Student: This site on an FkbM family methyltransferase from Sphingomonadaceae mixes greasy side chains with charged ones. How does a binder satisfy both?

The target: MQTLAKQMYRAIRFNPVVERTTNSLRRSATLNFDAIDLFVPISPGDIVIDGGANVGLVTSKAVRAGATVHAFEPNSVCFDILRKRFALHPNVHLHNKGLMDRDCTLTLSTPVAHREFDSIDTTVAASFVAESFDAPVTTETVTCIDISEFIMSLDKPVAVLKLDIEGAEIGAINRLIDTGAIDRIKFAVVETHERFSDELARQTEELKARLAELGLNDKVRLDWI

The starting 88-residue minibinder: DELERFIPDFEDDFLFDADFLQKGVDNGFMDEKEYSLVMLQFIETYVDQLFSRFDPDEAEEFFEFMDDFFKKYKKNGIFFKFVKKFLN

In silico complex, binder last:
Amino acid sequence: MQTLAKQMYRAIRFNPVVERTTNSLRRSATLNFDAIDLFVPISPGDIVIDGGANVGLVTSKAVRAGATVHAFEPNSVCFDILRKRFALHPNVHLHNKGLMDRDCTLTLSTPVAHREFDSIDTTVAASFVAESFDAPVTTETVTCIDISEFIMSLDKPVAVLKLDIEGAEIGAINRLIDTGAIDRIKFAVVETHERFSDELARQTEELKARLAELGLNDKVRLDWI
Amino acid sequence: DELERFIPDFEDDFLFDADFLQKGVDNGFMDEKEYSLVMLQFIETYVDQLFSRFDPDEAEEFFEFMDDFFKKYKKNGIFFKFVKKFLN
Repeated sequence: MQTLAKQMYRAIRFNPVVERTTNSLRRSATLNFDAIDLFVPISPGDIVIDGGANVGLVTSKAVRAGATVHAFEPNSVCFDILRKRFALHPNVHLHNKGLMDRDCTLTLSTPVAHREFDSIDTTVAASFVAESFDAPVTTETVTCIDISEFIMSLDKPVAVLKLDIEGAEIGAINRLIDTGAIDRIKFAVVETHERFSDELARQTEELKARLAELGLNDKVRLDWI
Repeated sequence: DELERFIPDFEDDFLFDADFLQKGVDNGFMDEKEYSLVMLQFIETYVDQLFSRFDPDEAEEFFEFMDDFFKKYKKNGIFFKFVKKFLN
């Protein structure tokens, strides 16, 4: 007998309209549960930085543990959800910005998937999905800030820095090491994106070697699986 | 990693988020579509983690837990109405 939970999962996972709708929002969620729940305990009063907060799953866990959270999400769709989700949480500080190794302005591209397909009417939406999509994108200009400068501006050390920022992680960690801001962070949990390019794979291996040489492997976790 | 911890983490996160998000909709801070998208992603994320970390027998045990949990969680919220319409 098929459970309701399995029916829900199959509808979510294998319906192309639902899958396309949720993929634009869920892309970076996988690391979040392992990073927060298993390996980096959060205590009341701790500062947590949620880099690449998406729709707030990591932020929610950190808030539930009593942390003060700085959540960074440059994507305006995700940020609007964050703003509404955490409107009544005074310990959550939301930043519609990216984290980078410098202050800058970037153009984000996101797939156009949601307009007529936000409806759960699978009969109509499945017809459109089968017929209509080349991978068109929307673009938006986003502000990014220097992660080192931000961390140094805080009046307390950072207990947890979570970074899932689509390939900018390596540069951000190197920046923190170069400036010494890494000393203000107890744990950094990083989802790397080696699969995006040979260059990112090379940079990841170089960072691993650098962390080992500096004795930072216990602080900066790149092998978070 | 162990199912013994995974189950209470799901339960605690669900109760924290779903009840609060329902209040957000009731008070006009969110619409029903936004609520549904967050909760669908919540479920999908946990099930993807389940399949990545546990064998098929452990995954089946988690699905049995979810079914029992949803039966005991009697809040007739927007998420369950939305999913019901979607599945039908």

Tutor: Every structure and binding outcome here is computed, not measured. Each step changes the binder, working from the best design so far.

Student: What does F29M do, in a loop?

Tutor: The starting design has no reliable placement, so Phe29 has no known partners. The change scores about level, still unplaced, and is dropped.

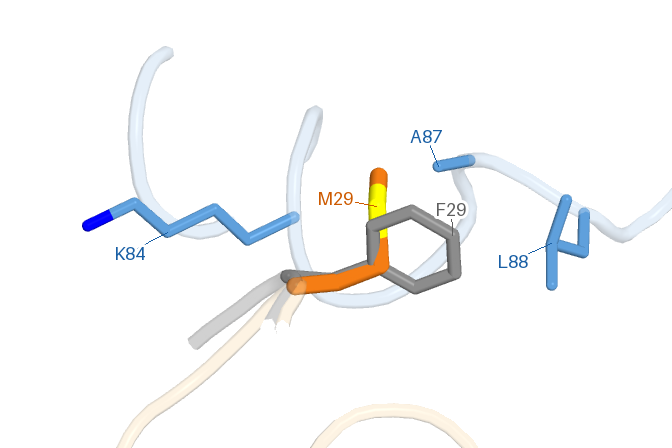
F29M near target Lys84, Ala87 and Leu88, with the old side chain gray, the new orange and target residues blue. Throughout, dashed lines are the polar contacts of just the one model drawn; the text counts only contacts that most of the models share.

Student: And D13E in helix 1 with Q41M in helix 2, from the same unplaced start?

Tutor: The pair comes out ahead in the prediction and stays. The binder now docks: Glu13 forms salt bridges with target Lys61 and Arg64, while Met41 meets target Leu25 and Val55. Longer acidic reach, added nonpolar surface or both may help.

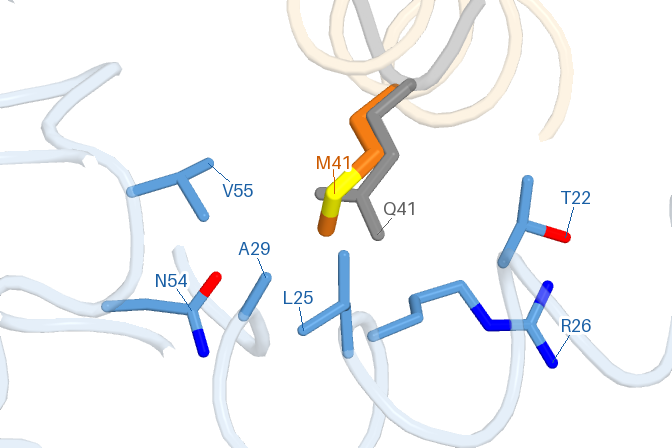
Q41M near target Leu25 and Val55.

Student: What about reverting with E13D, alongside L37E?

Tutor: Glu13 holds those bridges, and Leu37 in helix 2 touches target Thr21 and Phe117. The pair is predicted to weaken binding greatly, with no dependable docking. A shortened acid or a buried charge could be responsible.

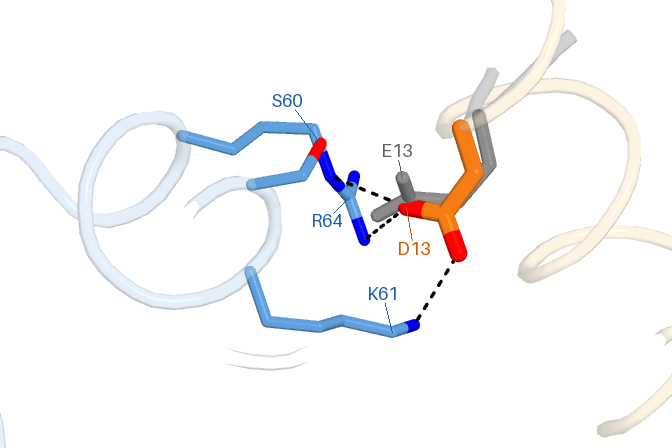
E13D near target Ser60, Lys61 and Arg64.

Student: V47F, in helix 2?

Tutor: Val47 rests against target Tyr9. Phenylalanine scores below it here, and the placement becomes uncertain, leaving no contacts to explain why.

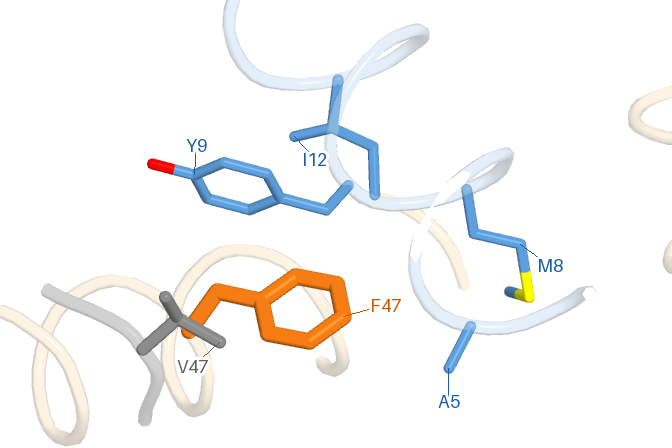
V47F near target Met8, Tyr9 and Ile12.

Student: F42Y adds just a hydroxyl to that helix. What happens?

Tutor: Phe42 lies against target Leu57. The change is predicted to impair binding, and no clear pose remains. Perhaps the hydroxyl sheds water without finding a partner.

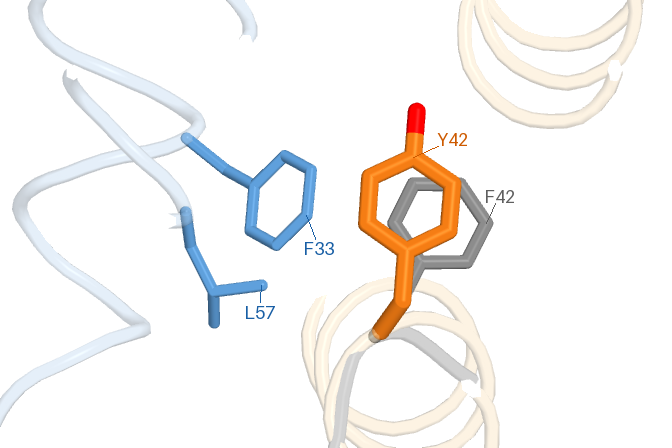
F42Y near target Phe33 and Leu57.

Student: How about F29V with E34D?

Tutor: Phe29 touches target Ala87 and Leu88. Glu34, in helix 2, pairs with target Lys84 but sits near the target's acidic Asp80. This variant is predicted to bind more tightly and is kept. Val29 meets target Lys84 and Ala87, while binder Asp34 keeps the bridge without the close like charge. Reduced repulsion is plausible, though this step cannot separate the changes.

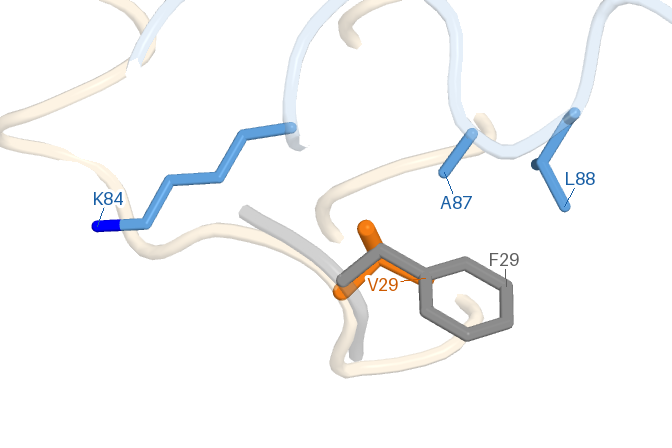
F29V near target Lys84, Ala87 and Leu88.

Student: V38E and D48Q, both in helix 2?

Tutor: Val38 leans on target Arg85, and Asp48 hydrogen-bonds to target Tyr9. The pair comes out far behind in the prediction, without a settled pose. An acid beside arginine sounds attractive, but losing nonpolar packing or altering that hydrogen bond may cost more.

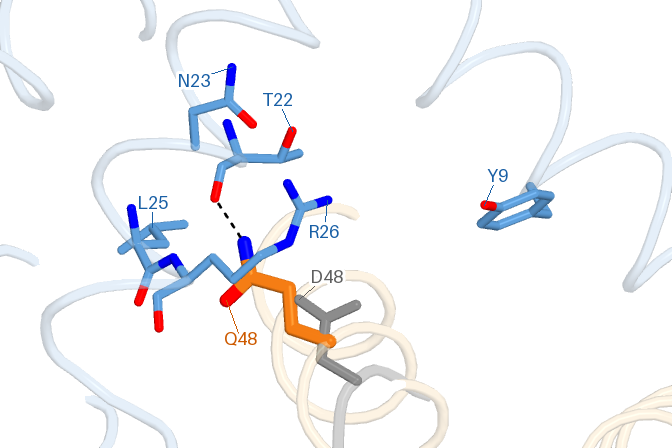
D48Q near target Tyr9 and Arg26.

Student: How does T45Q fare, in the same helix?

Tutor: Thr45 touches target Phe33 and Leu57. Predicted binding is about the same, so threonine stays. Gln45 keeps only Leu57, and elsewhere binder Asp48 loses its hydrogen bond to target Tyr9 and binder Phe86 its contact with target Met8. These contacts may contribute little here.

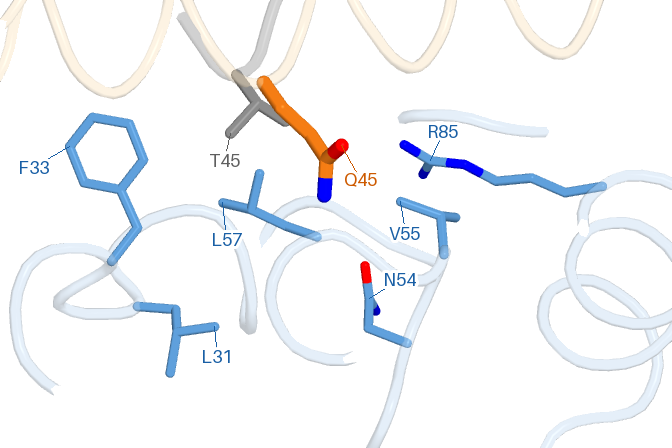
T45Q near target Phe33 and Leu57.

Student: What does D34Y do?

Tutor: Binder Asp34 bridges to target Lys84. Tyrosine is predicted to weaken binding sharply, and the docking turns unreliable. A bulky neutral ring presumably cannot replace the charge pair.

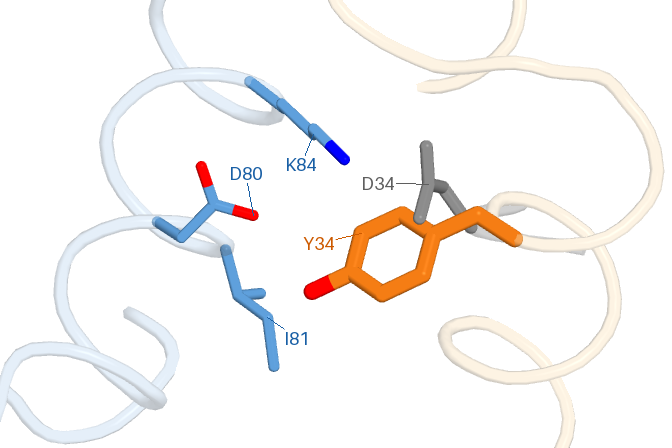
D34Y, laid onto the earlier design's pose, near target Asp80, Ile81 and Lys84.

Student: And V47F on the current background?

Tutor: Val47 still touches target Tyr9. This time the change is predicted to strengthen binding, and it stays. Phe47 spans target Met8, Tyr9 and Ile12, probably covering more greasy surface. Only F29V and E34D distinguish the backgrounds, so a side chain's value can depend on distant positions.

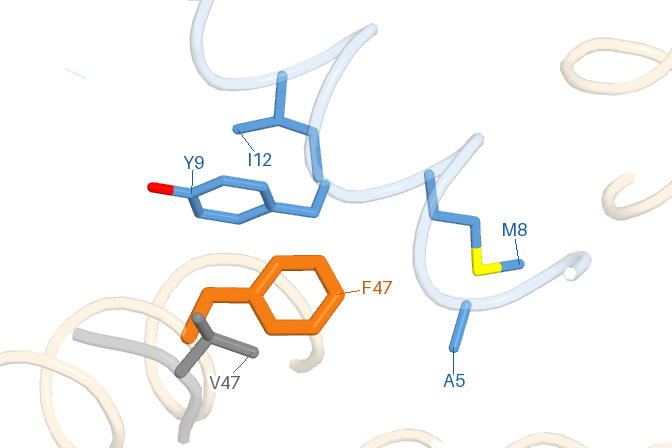
V47F near target Ala5, Met8, Tyr9 and Ile12.

Student: What about going back with D34E?

Tutor: Binder Asp34 remains paired with target Lys84. Glutamate scores far below it. The bridge survives, but the longer acid again approaches target Asp80, which supports the repulsion explanation.

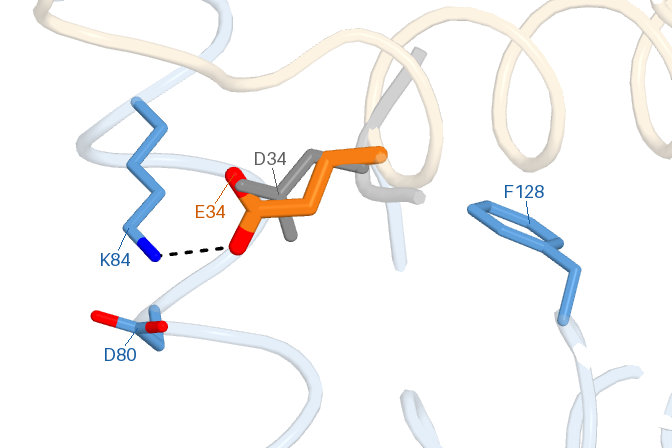
D34E near target Asp80 and Lys84.

Student: E60R and F70V, in helix 3?

Tutor: Glu60 bridges to target Lys6, and Phe70 covers target Leu4 and Met8. This variant is predicted to bind far more weakly. Arg60 finds no lasting partner, and Val70 reaches only Leu4. Either the charge reversal or the smaller side chain could account for it.

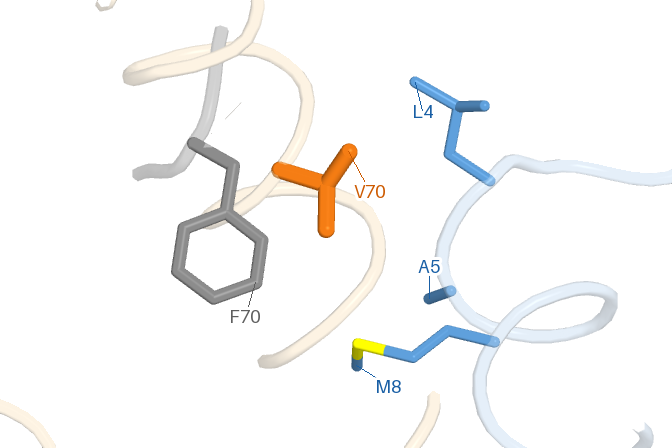
F70V near target Leu4, Ala5 and Met8.

Student: N27K, in helix 1?

Tutor: Asn27 touches target Leu88. Predicted binding hardly moves, so asparagine stays. Lysine meets the same leucine, which offers its charge no partner.

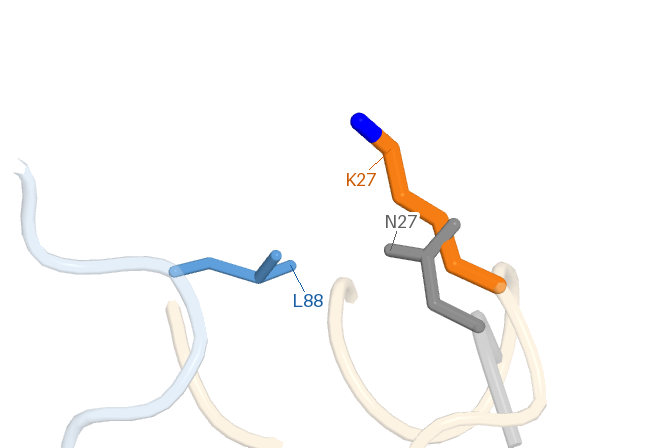
N27K near target Leu88.

Student: And N27Q together with L21P?

Tutor: Asn27 has that same contact, while Leu21, also in helix 1, only grazes target Arg85. The pair is predicted to impair binding severely, leaving no trustworthy placement. Proline disrupts helices and is the likelier cause, though it is not tested alone.

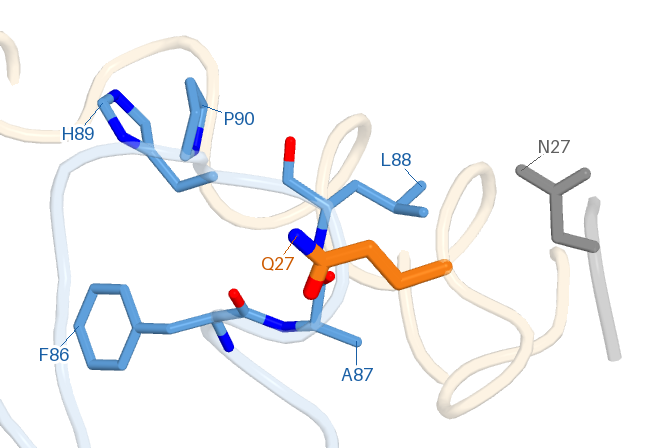
N27Q, laid onto the earlier design's pose, near target Leu88 and His89.

Student: M30L, in the loop?

Tutor: Met30 sits against target Lys84. Leucine scores above it and is carried forward. It keeps that contact, while elsewhere binder Arg5 gains a bridge to target Asp34 and binder Phe6 meets target Phe33. Other contacts are lost, so a shift in seating may matter; the local contact explains little.

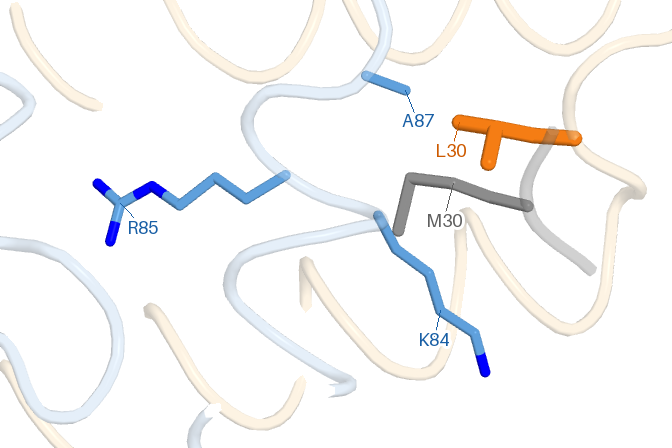
M30L near target Lys84, Arg85 and Ala87.

Student: What about S36A with F63Y?

Tutor: Ser36 in helix 2 has no consistent partner, whereas Phe63 in helix 3 nestles among target Ala5, Lys6 and Tyr9. The pair comes out behind in the prediction. Ala36 is equally unengaged, and Tyr63 retains only Lys6, suggesting that the hydroxyl fits poorly.

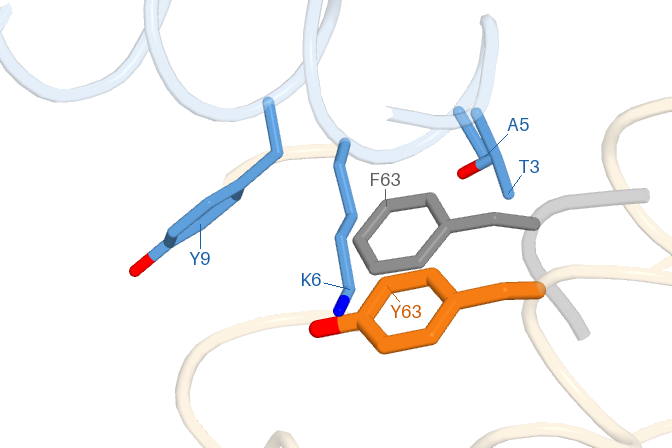
F63Y near target Ala5, Lys6 and Tyr9.

Student: And F16Y, in helix 1?

Tutor: Phe16 contacts target Val63, Arg64 and His89. The change is predicted to improve binding and is kept. Tyr16 preserves those contacts and adds a hydrogen bond to His89. This hydroxyl probably helps because it has a partner.

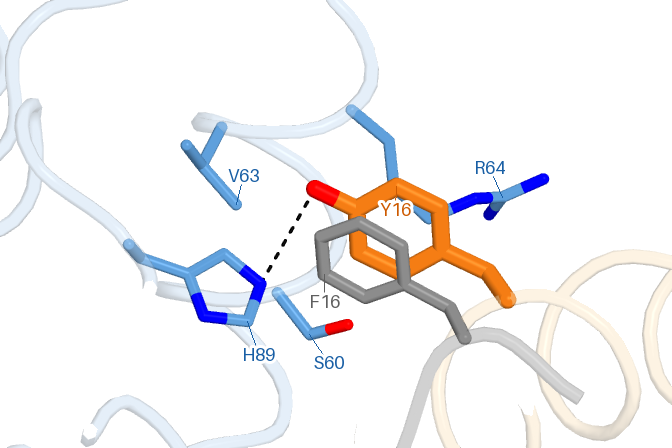
F16Y near target Val63, Arg64 and His89.

Student: What does E44A do, in helix 2?

Tutor: Glu44 touches target Ile12 and bridges to target Arg13. The prediction is essentially unchanged, so glutamate stays. Alanine touches target Ile12 and Thr22, perhaps offsetting the lost bridge.

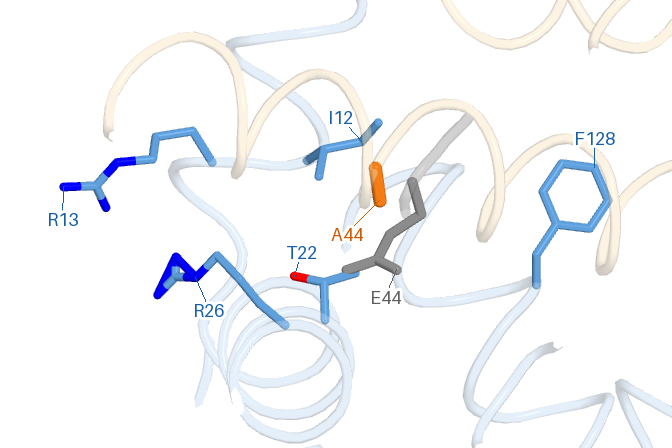
E44A near target Ile12, Arg13 and Thr22.

Student: Which design is best overall?

Tutor: The one carrying D13E, F16Y, F29V, M30L, E34D, Q41M and V47F. It is predicted to bind far more tightly than the start, with a confidently modelled interface.

Its sequence: DELERFIPDFEDEFLYDADFLQKGVDNGVLDEKDYSLVMLMFIETYFDQLFSRFDPDEAEEFFEFMDDFFKKYKKNGIFFKFVKKFLN

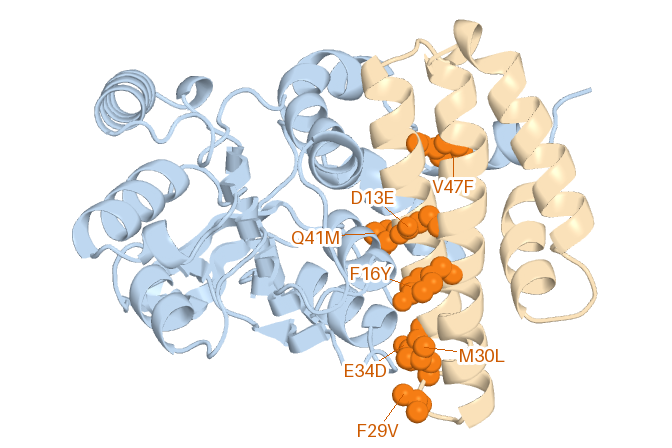
The final complex, with the target pale blue, the binder pale orange and side chains that differ from the start as orange spheres.

Student: So what does this target want from a binder?

Tutor: The predictions favor nonpolar packing bordered by carefully placed charges. Binder Phe47, Phe63, Phe70 and Phe86 cover the target helix running through Leu4, Met8, Tyr9 and Ile12, though Phe47 helps only in the later background. Binder Leu37 and Met41 supply greasy contacts around target Ile81, and leucine is preferred to methionine at binder position 30.

Acids should face the target's bases, and length appears to matter. In the final model binder Glu13 reaches target Arg64 and Arg85, binder Glu60 pairs with target Lys6, and the short binder Asp34 meets target Lys84 while avoiding target Asp80. Tyrosine suits binder position 16, where target His89 shares a hydrogen bond.

The predictions disfavor a longer or aromatic side chain at binder position 34 and an added hydroxyl at 42. Less certainly, because these come from paired changes, they argue against a hydroxyl at 63, acids at 37 and 38, a positive charge at 60, a small side chain at 70 and proline within helix 1.